# Redesigning a nanobody against lipoprotein MlpJ

The starting design was a nanobody modelled against MlpJ, a lipoprotein of *Borreliella burgdorferi*, with its CDR1 and CDR3 loops resting on the target's helices and adjoining loops. All structures and binding effects described here were computed, not measured.

Target sequence: CNSNDNDTLKNNAQQTKSRKKRDLSQEELPQQEKITLTSDEEKMFTSLINVFKYTIEKLNNEIQGCMNGNKSKCNDFFDWLSEDIQKQKELAGAFTKVYNFLKSKAQNETFDTYIKGAIDCKKNTPQDCNKNNKYGDGDNLIEQYFRGVANDMSNRNSNEEIYQYLKDELLKEDNHYAGLTANWQN

Starting nanobody: ELQLVESGGGLVQAGGSLTVSCAASGRRKLLLVMGWSRQAPGKERELVAGILRDGSTNYADSVKGRFTISRDNAKNTLYLQMNSLKPEDTAMYYCAASVFYSSSVITLSDFKYWGQGTQVTVSG

A model of the two together, with the target as the first chain:
Amino acid sequence: CNSNDNDTLKNNAQQTKSRKKRDLSQEELPQQEKITLTSDEEKMFTSLINVFKYTIEKLNNEIQGCMNGNKSKCNDFFDWLSEDIQKQKELAGAFTKVYNFLKSKAQNETFDTYIKGAIDCKKNTPQDCNKNNKYGDGDNLIEQYFRGVANDMSNRNSNEEIYQYLKDELLKEDNHYAGLTANWQN
Amino acid sequence: ELQLVESGGGLVQAGGSLTVSCAASGRRKLLLVMGWSRQAPGKERELVAGILRDGSTNYADSVKGRFTISRDNAKNTLYLQMNSLKPEDTAMYYCAASVFYSSSVITLSDFKYWGQGTQVTVSG
């Protein structure tokens, strides 16, 4: 849609109450339905994008799906996704479980800072990066989760296949999520 | 700490069969990937077979069709059934594992934990 009031800055979400304007002063104008993210969905989707883009950028030589200089494939997916609000809503919902688990470990850091810290630790000081189990018990489980998912999603052949894989993987209780959660002792 | 302990190695005649197994003990971990590697004297270590938690496998070309990898996820136990053994299969066989994988095609770089190895010697 053309409403680029990407005034997400202004939270156009506050205008999702179109039904309340429906008294007779609306005059039956045929209006486009406007699909928007709720505040929570916007937070989740924004964090999802920020942390996956950061992972791919910082660890690009370890993510085979972006190999051969195919960083544009991974960037093309995010650009493609930016144009589809319904898919953004679905991914925000799917990401919530992982977000909540990891946020519960972050102490006083924001989610984005905490995850990026785990990626930076892997990139810069991988032998000592997790000495206090900050990013997972015995292993940098945070970095492993995001790198593992990024690798698997980038092995797909189209943006739609990448989207479907990412949504399904974020919802899974096994595979990468189990590697993250079952190996982390509080 | 997680420990991997291999067993089942030994001497076998060419054409014979042998099963090696690996038990994980110590600190419990959910292992997303397990595998077998081998190293013959004077040669580099090579991947023999790998297996993901979902049962997906890959094999070195030199053993495909003769060896079968399997795992019991509940017990963190790994097996390698070796059939039609040849003298060139003689090697120290190592169990390996990790809580992480980066590709569905498993390579030696995916493994963090390693066993001490079990010797397989194929005579004839």
């Amino acid at each position: 849609c053309n409403s680029n009031d990407n005034d997400t800055l202004k939270n156009n979400a506050q205008q999702t109450k179109s039904r309340k304007k429906r008294d007779l002063s609306q005059e039956e104008l045929p209006q486009q339905e406007k699909i928007t993210l709720t505040s929570d969905e916007e937070k989740m989707f924004t964090s999802l994008i920020n942390v996956f883009k950061y992972t791919i950028e910082k660890l690009n030589n370890e993510i085979q799906g972006c190999m051969n200089g195919n960083k544009s494939k991974c960037n093309d997916f995010f650009d493609w996704l930016s144009e589809d609000i319904q898919k953004q809503k679905e991914l925000a919902g799917a990401f919530t479980k992982v977000y909540n688990f990891l946020k519960s470990k972050a102490q006083n850091e924001t989610f984005d800072t905490y995850i990026k810290g785990a990626i930076d630790c892997k990139k810069n000081t991988p032998q000592d990066c997790n000495k206090n189990n900050k990013y997972g018990d015995g292993d940098n489980l945070i970095e492993q989760y995001f790198r593992g998912v990024a690798n698997d999603m980038s092995n797909r052949n189209s943006n739609e296949e990448i989207y479907q894989y990412l949504k399904d993987e974020l919802l899974k209780e096994d595979n990468h999520y189990a590697g993250l959660t079952a190996n982390w002792q509080n | 700490e997680l420990q991997l302990v291999e067993s089942g190695g030994g001497l076998v005649q060419a054409g014979g069969s042998l099963t090696v197994s690996c038990a994980a003990s110590g600190r419990r971990k959910l292992l997303l990937v397990m595998g077998w590697s081998r190293q013959a004297p004077g040669k580099e270590r090579e991947l023999v077979a790998g297996i993901l938690r979902d049962g997906s496998t890959n094999y070195a070309d030199s053993v495909k069709g003769r060896f079968t990898i399997s795992r019991d996820n509940a017990k963190n136990t790994l097996y390698l059934q070796m059939n039609s053994l040849k003298p060139e299969d003689t090697a120290m066989y190592y169990c390996a594992a990790s809580v992480f994988y980066s590709s569905s095609v498993i390579t030696l770089s995916d493994f963090k934990y390693w066993g001490q190895g079990t010797q397989v010697t194929v005579s004839g």

Residues are numbered sequentially along each chain. In the binder's CDR1, R27 formed a salt bridge with target D137, L30 lay against target A178 and A182 while its backbone hydrogen-bonded to N183, and L32 met target N175 and G179.

In CDR3, V99 touched target N183, and F100 covered target Q144, R147 and G148. Y101 hydrogen-bonded to target D152, N175 and H176, the S102 backbone bonded to target N151, and K112 paired with target D139.

## Step 1: L32S + K112N

With L32S + K112N, binding was expected to stay about level with the starting design. Serine gave up the leucine's packing, while asparagine replaced the salt bridge to target D139 with a hydrogen bond. Binder K29 gained its own salt bridge to D139, which may have compensated. The starting design remained the current lead.

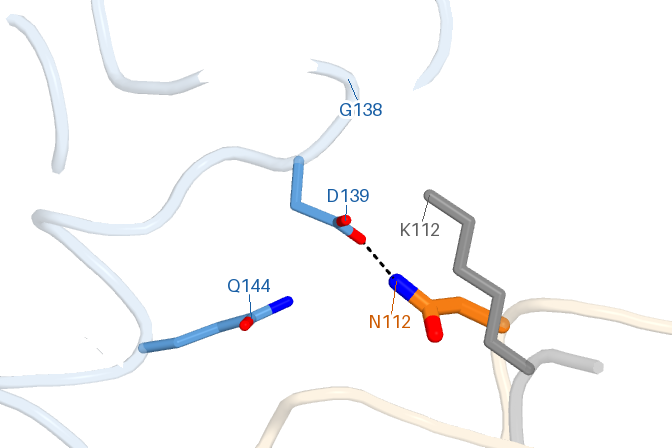
K112N beside target G138, D139 and Q144, with the old side chain gray, the new one orange and target residues blue. Only one of the repeated predictions is pictured each time, with dashes for its possible hydrogen bonds; some don't hold up in repeat predictions, and the text doesn't count them.

## Step 2: V99Q + F100L + S104Y

After V99Q + F100L + S104Y, predicted affinity was far lower. These CDR3 changes replaced two packing residues and added bulk at position 104, which had made no lasting contact. The variant could not be placed reliably on the target, so contacts could not explain the loss.

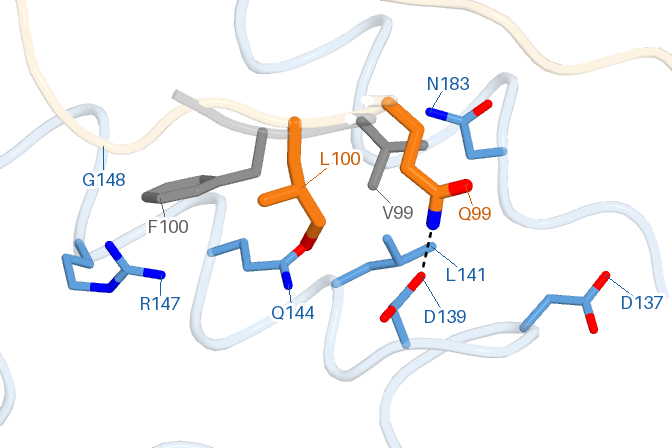
V99Q and F100L near target D139, Q144, R147 and N183.

## Step 3: K112Y

Modelled binding after K112Y was greatly reduced, and no dependable pose emerged. The lysine had hydrogen-bonded to the backbone of target G138 and paired with D139. Tyrosine lacks the charge, but so did the asparagine tolerated alongside L32S, suggesting that the ring's bulk also mattered.

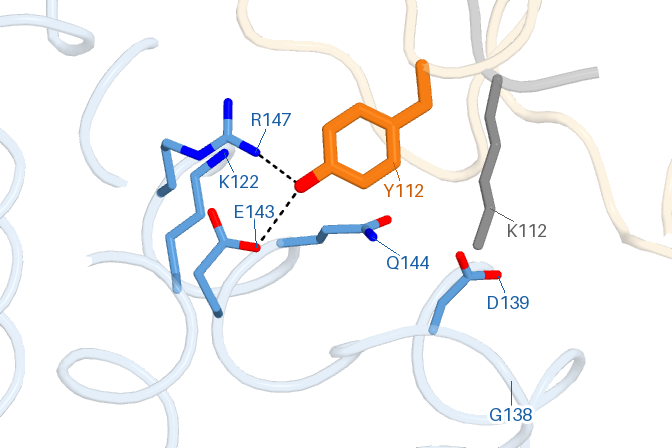
K112Y among target G138, D139, E143 and R147.

## Step 4: F100L

With F100L alone, binding was expected to fall far below that of the current lead. The binder's position became uncertain. Leucine is also hydrophobic, so the flat phenyl face against target Q144, R147 and G148 appeared important in this background. This change could have sufficed for the loss in step 2.

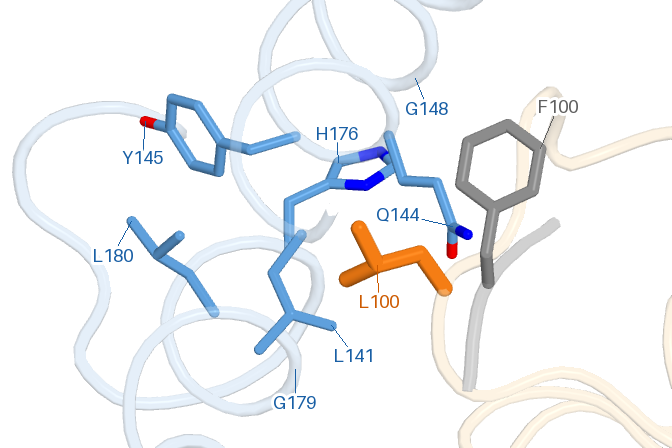
F100L near target Q144, Y145, G148 and H176.

## Step 5: L30W + F100D

After L30W + F100D, computed affinity was much lower, with no trustworthy placement. Tryptophan may have crowded target A178 and A182, while aspartate replaced a packing ring with a charge that is costly to bury. Their effects could not be separated.

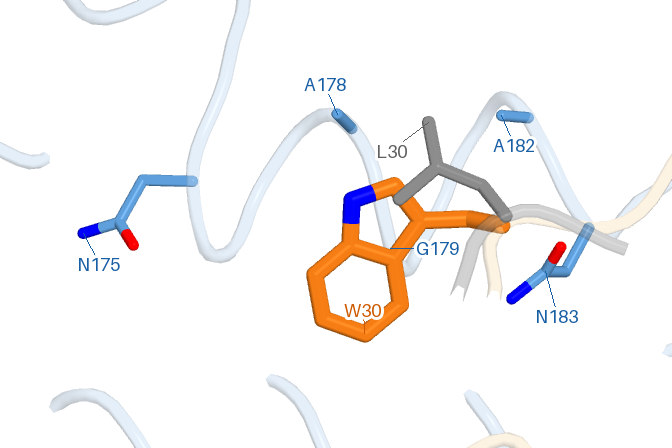
L30W beside target A178, G179, A182 and N183.

## Step 6: L30V + D54S + S56N

Predicted binding after L30V + D54S + S56N improved. The shorter valine kept the contact with target A178 and the backbone bond to N183, and leaned on N183 in place of A182. Neither CDR2 position, 54 or 56, engaged the target consistently before or after. Valine was thus a plausible contributor, though it was never isolated. All three changes were carried into the current lead.

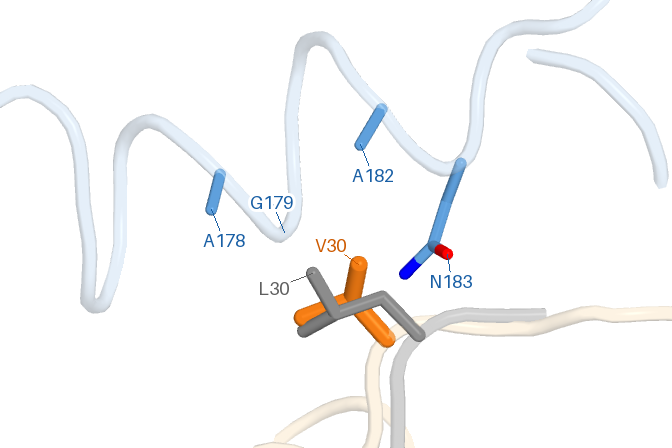
L30V beside target A178, G179, A182 and N183.

## Step 7: R28N + V30L + F100L

With R28N + V30L + F100L, binding was expected to drop sharply. The variant altered binder R28, whose backbone had bonded to target Q185, restored the original leucine at 30, and removed the ring at 100. No reliable complex resulted. Step 4 made F100L a likely cause, without clearing the other changes.

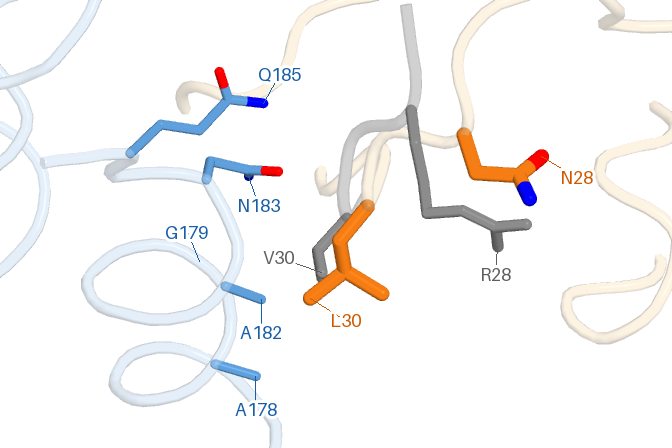
V30L and R28N near target A178, N183 and Q185.

## Step 8: Y101N

After Y101N, predicted affinity was lower. The tyrosine had both rested against and hydrogen-bonded to target D152 and H176. Asparagine, although polar, held no persistent contact, probably because it was too short. New bonds from binder R27 to target Q185 and binder S102 to target R147 apparently did not make up the loss.

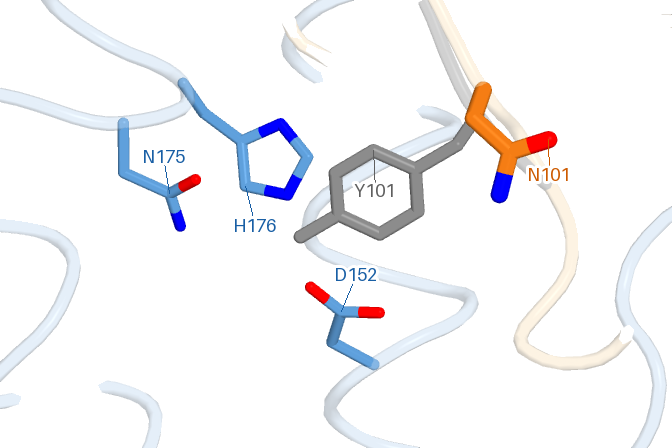
Y101N near target D152, N175 and H176.

## Step 9: V99Q + V105P

Computed binding after V99Q + V105P improved. Binder V99 had only grazed target D139, Q144 and N183, whereas the glutamine amide hydrogen-bonded to D139 and Q144. P105 merely brushed target Q64, but proline restricts the backbone and may have shaped CDR3: binder S102 gained a bond to target R147, and binder S104 gained bonds to target N151 and N155. Both changes entered the current lead, with their shares of the gain unresolved.

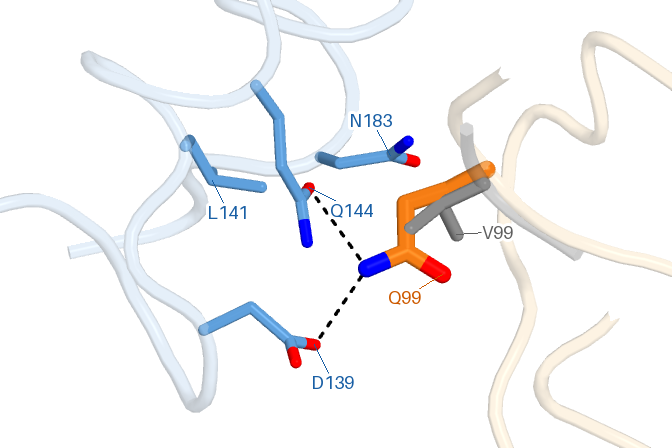
V99Q among target D139, L141, Q144 and N183.

## Step 10: F100L

With F100L in this background, binding was expected to stay about level. Leucine left target Q144 and R147 for D139. CDR1 contacts shifted too, as V30 gained packing against target G179 and N183 while R27 lost its salt bridge. The changes from step 9 may have made the loop less dependent on the ring. The current lead kept F100.

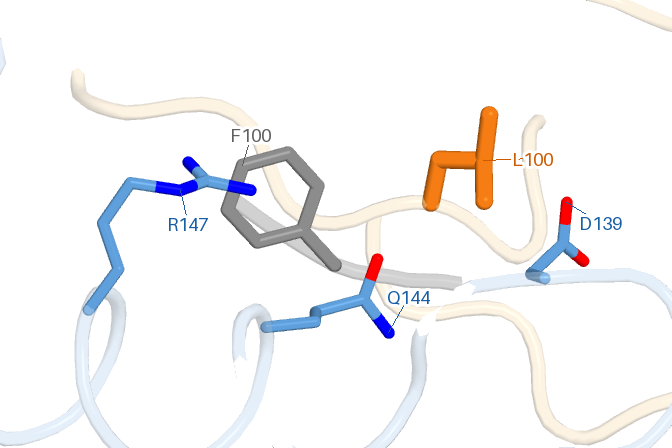
F100L near target D139, Q144 and R147.

## Step 11: K29H + V30S + S104L

After K29H + V30S + S104L, modelled affinity was far lower, and the binder had no well-defined placement. K29 had only skimmed target N183, but serine at 30 removed nonpolar surface facing target A178, and leucine at 104 could not offer side-chain hydrogen bonds to target N151 or N155. Any of the changes could have contributed.

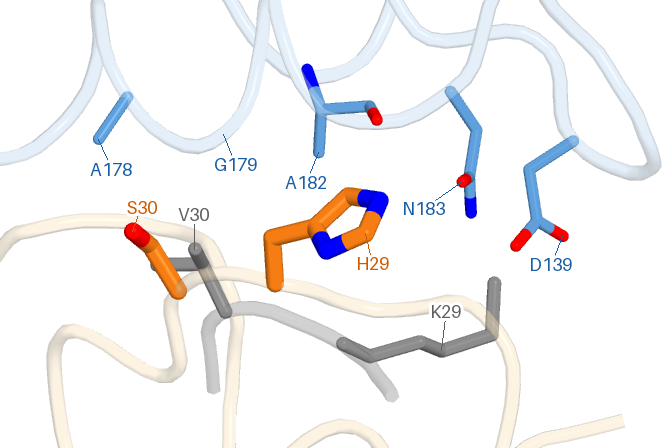
V30S and K29H near target D139, A178 and N183.

## Step 12: R53H + F100Y + S102N

Predicted binding after R53H + F100Y + S102N was greatly reduced. In CDR2, the shorter, mostly neutral histidine lost the salt bridge that R53 had made with target D174. Y100 retained packing against target Q144 and R147, and N102 still bonded to R147. However, binder Y101 lost its bond to target H176, and binder S104 lost those to target N151 and N155. Both the missing charge pair and a disturbed CDR3 were plausible causes.

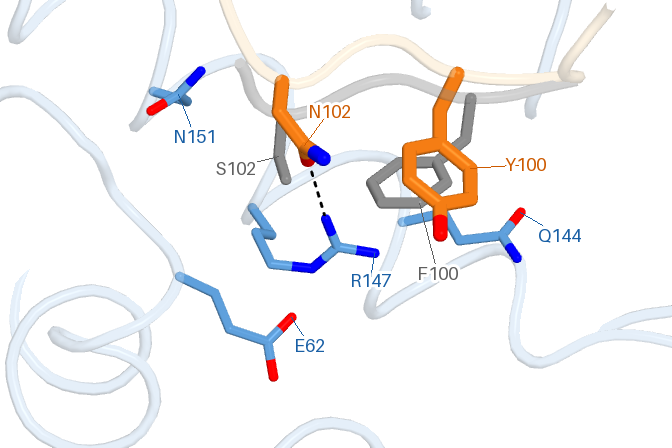
S102N and F100Y near target E62, Q144, R147 and N151.

## Step 13: F100N

With F100N, binding was expected to decrease steeply, and no credible pose remained. The small amide replaced a ring that had lain against target Q144 and R147. Since this same lead had tolerated leucine, position 100 seemed to need hydrophobic bulk even when aromaticity was dispensable.

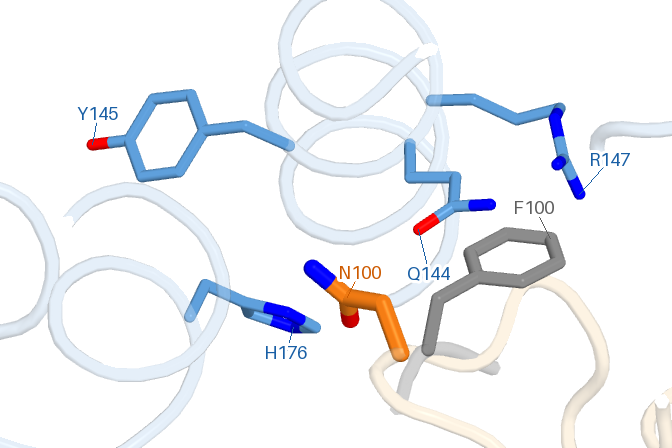
F100N near target Q144, Y145, R147 and H176.

## Step 14: V30R + Q99V + F111L

After V30R + Q99V + F111L, computed affinity was much lower. Arginine brought a long, charged chain to the position facing target A178, and valine could not reproduce the glutamine's bonds to target D139 and Q144. Binder F111 had no regular target contact but might have supported the loop. Without a dependable pose, the cause stayed open.

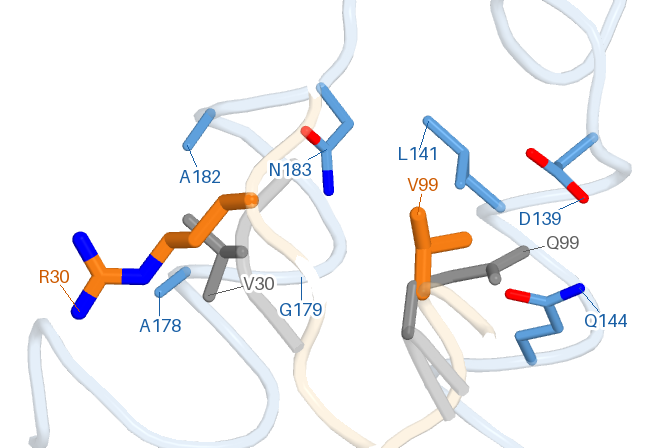
Q99V and V30R near target D139, Q144, A178 and N183.

## Step 15: Q99G

Modelled binding after Q99G improved slightly. Glycine surrendered the hydrogen bonds to target D139 and Q144 and made only glancing contact with G179 and N183, so the contacts did not explain the gain. Perhaps those bonds had scarcely repaid the cost of removing water from the amide, or glycine eased the loop's conformation. The variant became the current lead.

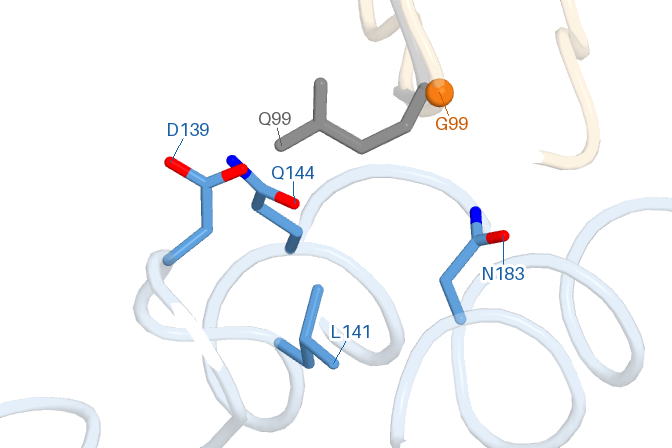
Q99G among target D139, L141, Q144 and N183.

## The resulting design

The best design carried L30V + D54S + S56N + V99G + V105P. It was predicted to bind far better than the start, with moderate confidence in the modelled interface.

Final nanobody: ELQLVESGGGLVQAGGSLTVSCAASGRRKVLLVMGWSRQAPGKERELVAGILRSGNTNYADSVKGRFTISRDNAKNTLYLQMNSLKPEDTAMYYCAASGFYSSSPITLSDFKYWGQGTQVTVSG

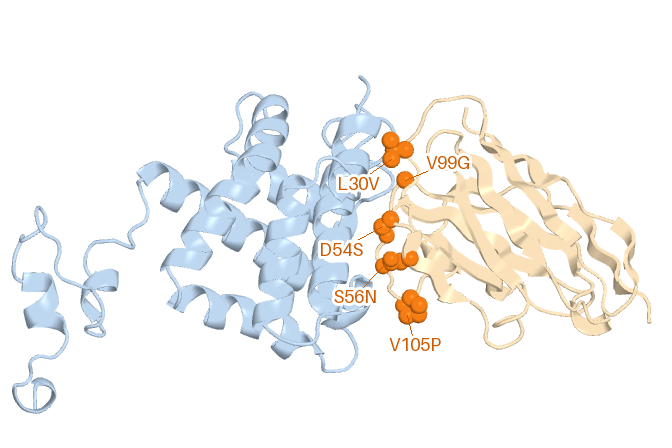
The whole final complex, with the target pale blue, the binder pale orange and side chains that differ from the start as orange spheres.

## What MlpJ wants from a binder

The predictions favored a CDR3 centered on hydrophobic bulk at position 100, against target Q144 and R147, and a tyrosine at 101 that reached target D152 and H176. Phenylalanine was the safest choice at 100, since leucine was tolerated only after V99Q + V105P. Binder S102 and S104 added hydrogen bonds to target R147, N151 and Q64. Alongside P105, position 99 accepted glutamine or, slightly better, glycine.

Around this center, the favored design placed a compact, nonpolar V30 against target A178 and L32 against target N175 and H176. Basic residues met the target's acidic loops: binder R27, R53 and K112 paired with D137, D174 and D139, respectively.

Single changes argued against asparagine at binder positions 100 or 101 and tyrosine at 112. Tryptophan, serine or arginine at 30, histidine at 53, aspartate at 100 and leucine at 104 also appeared in variants predicted to be much weaker, but only alongside other changes, so the case against each was less certain.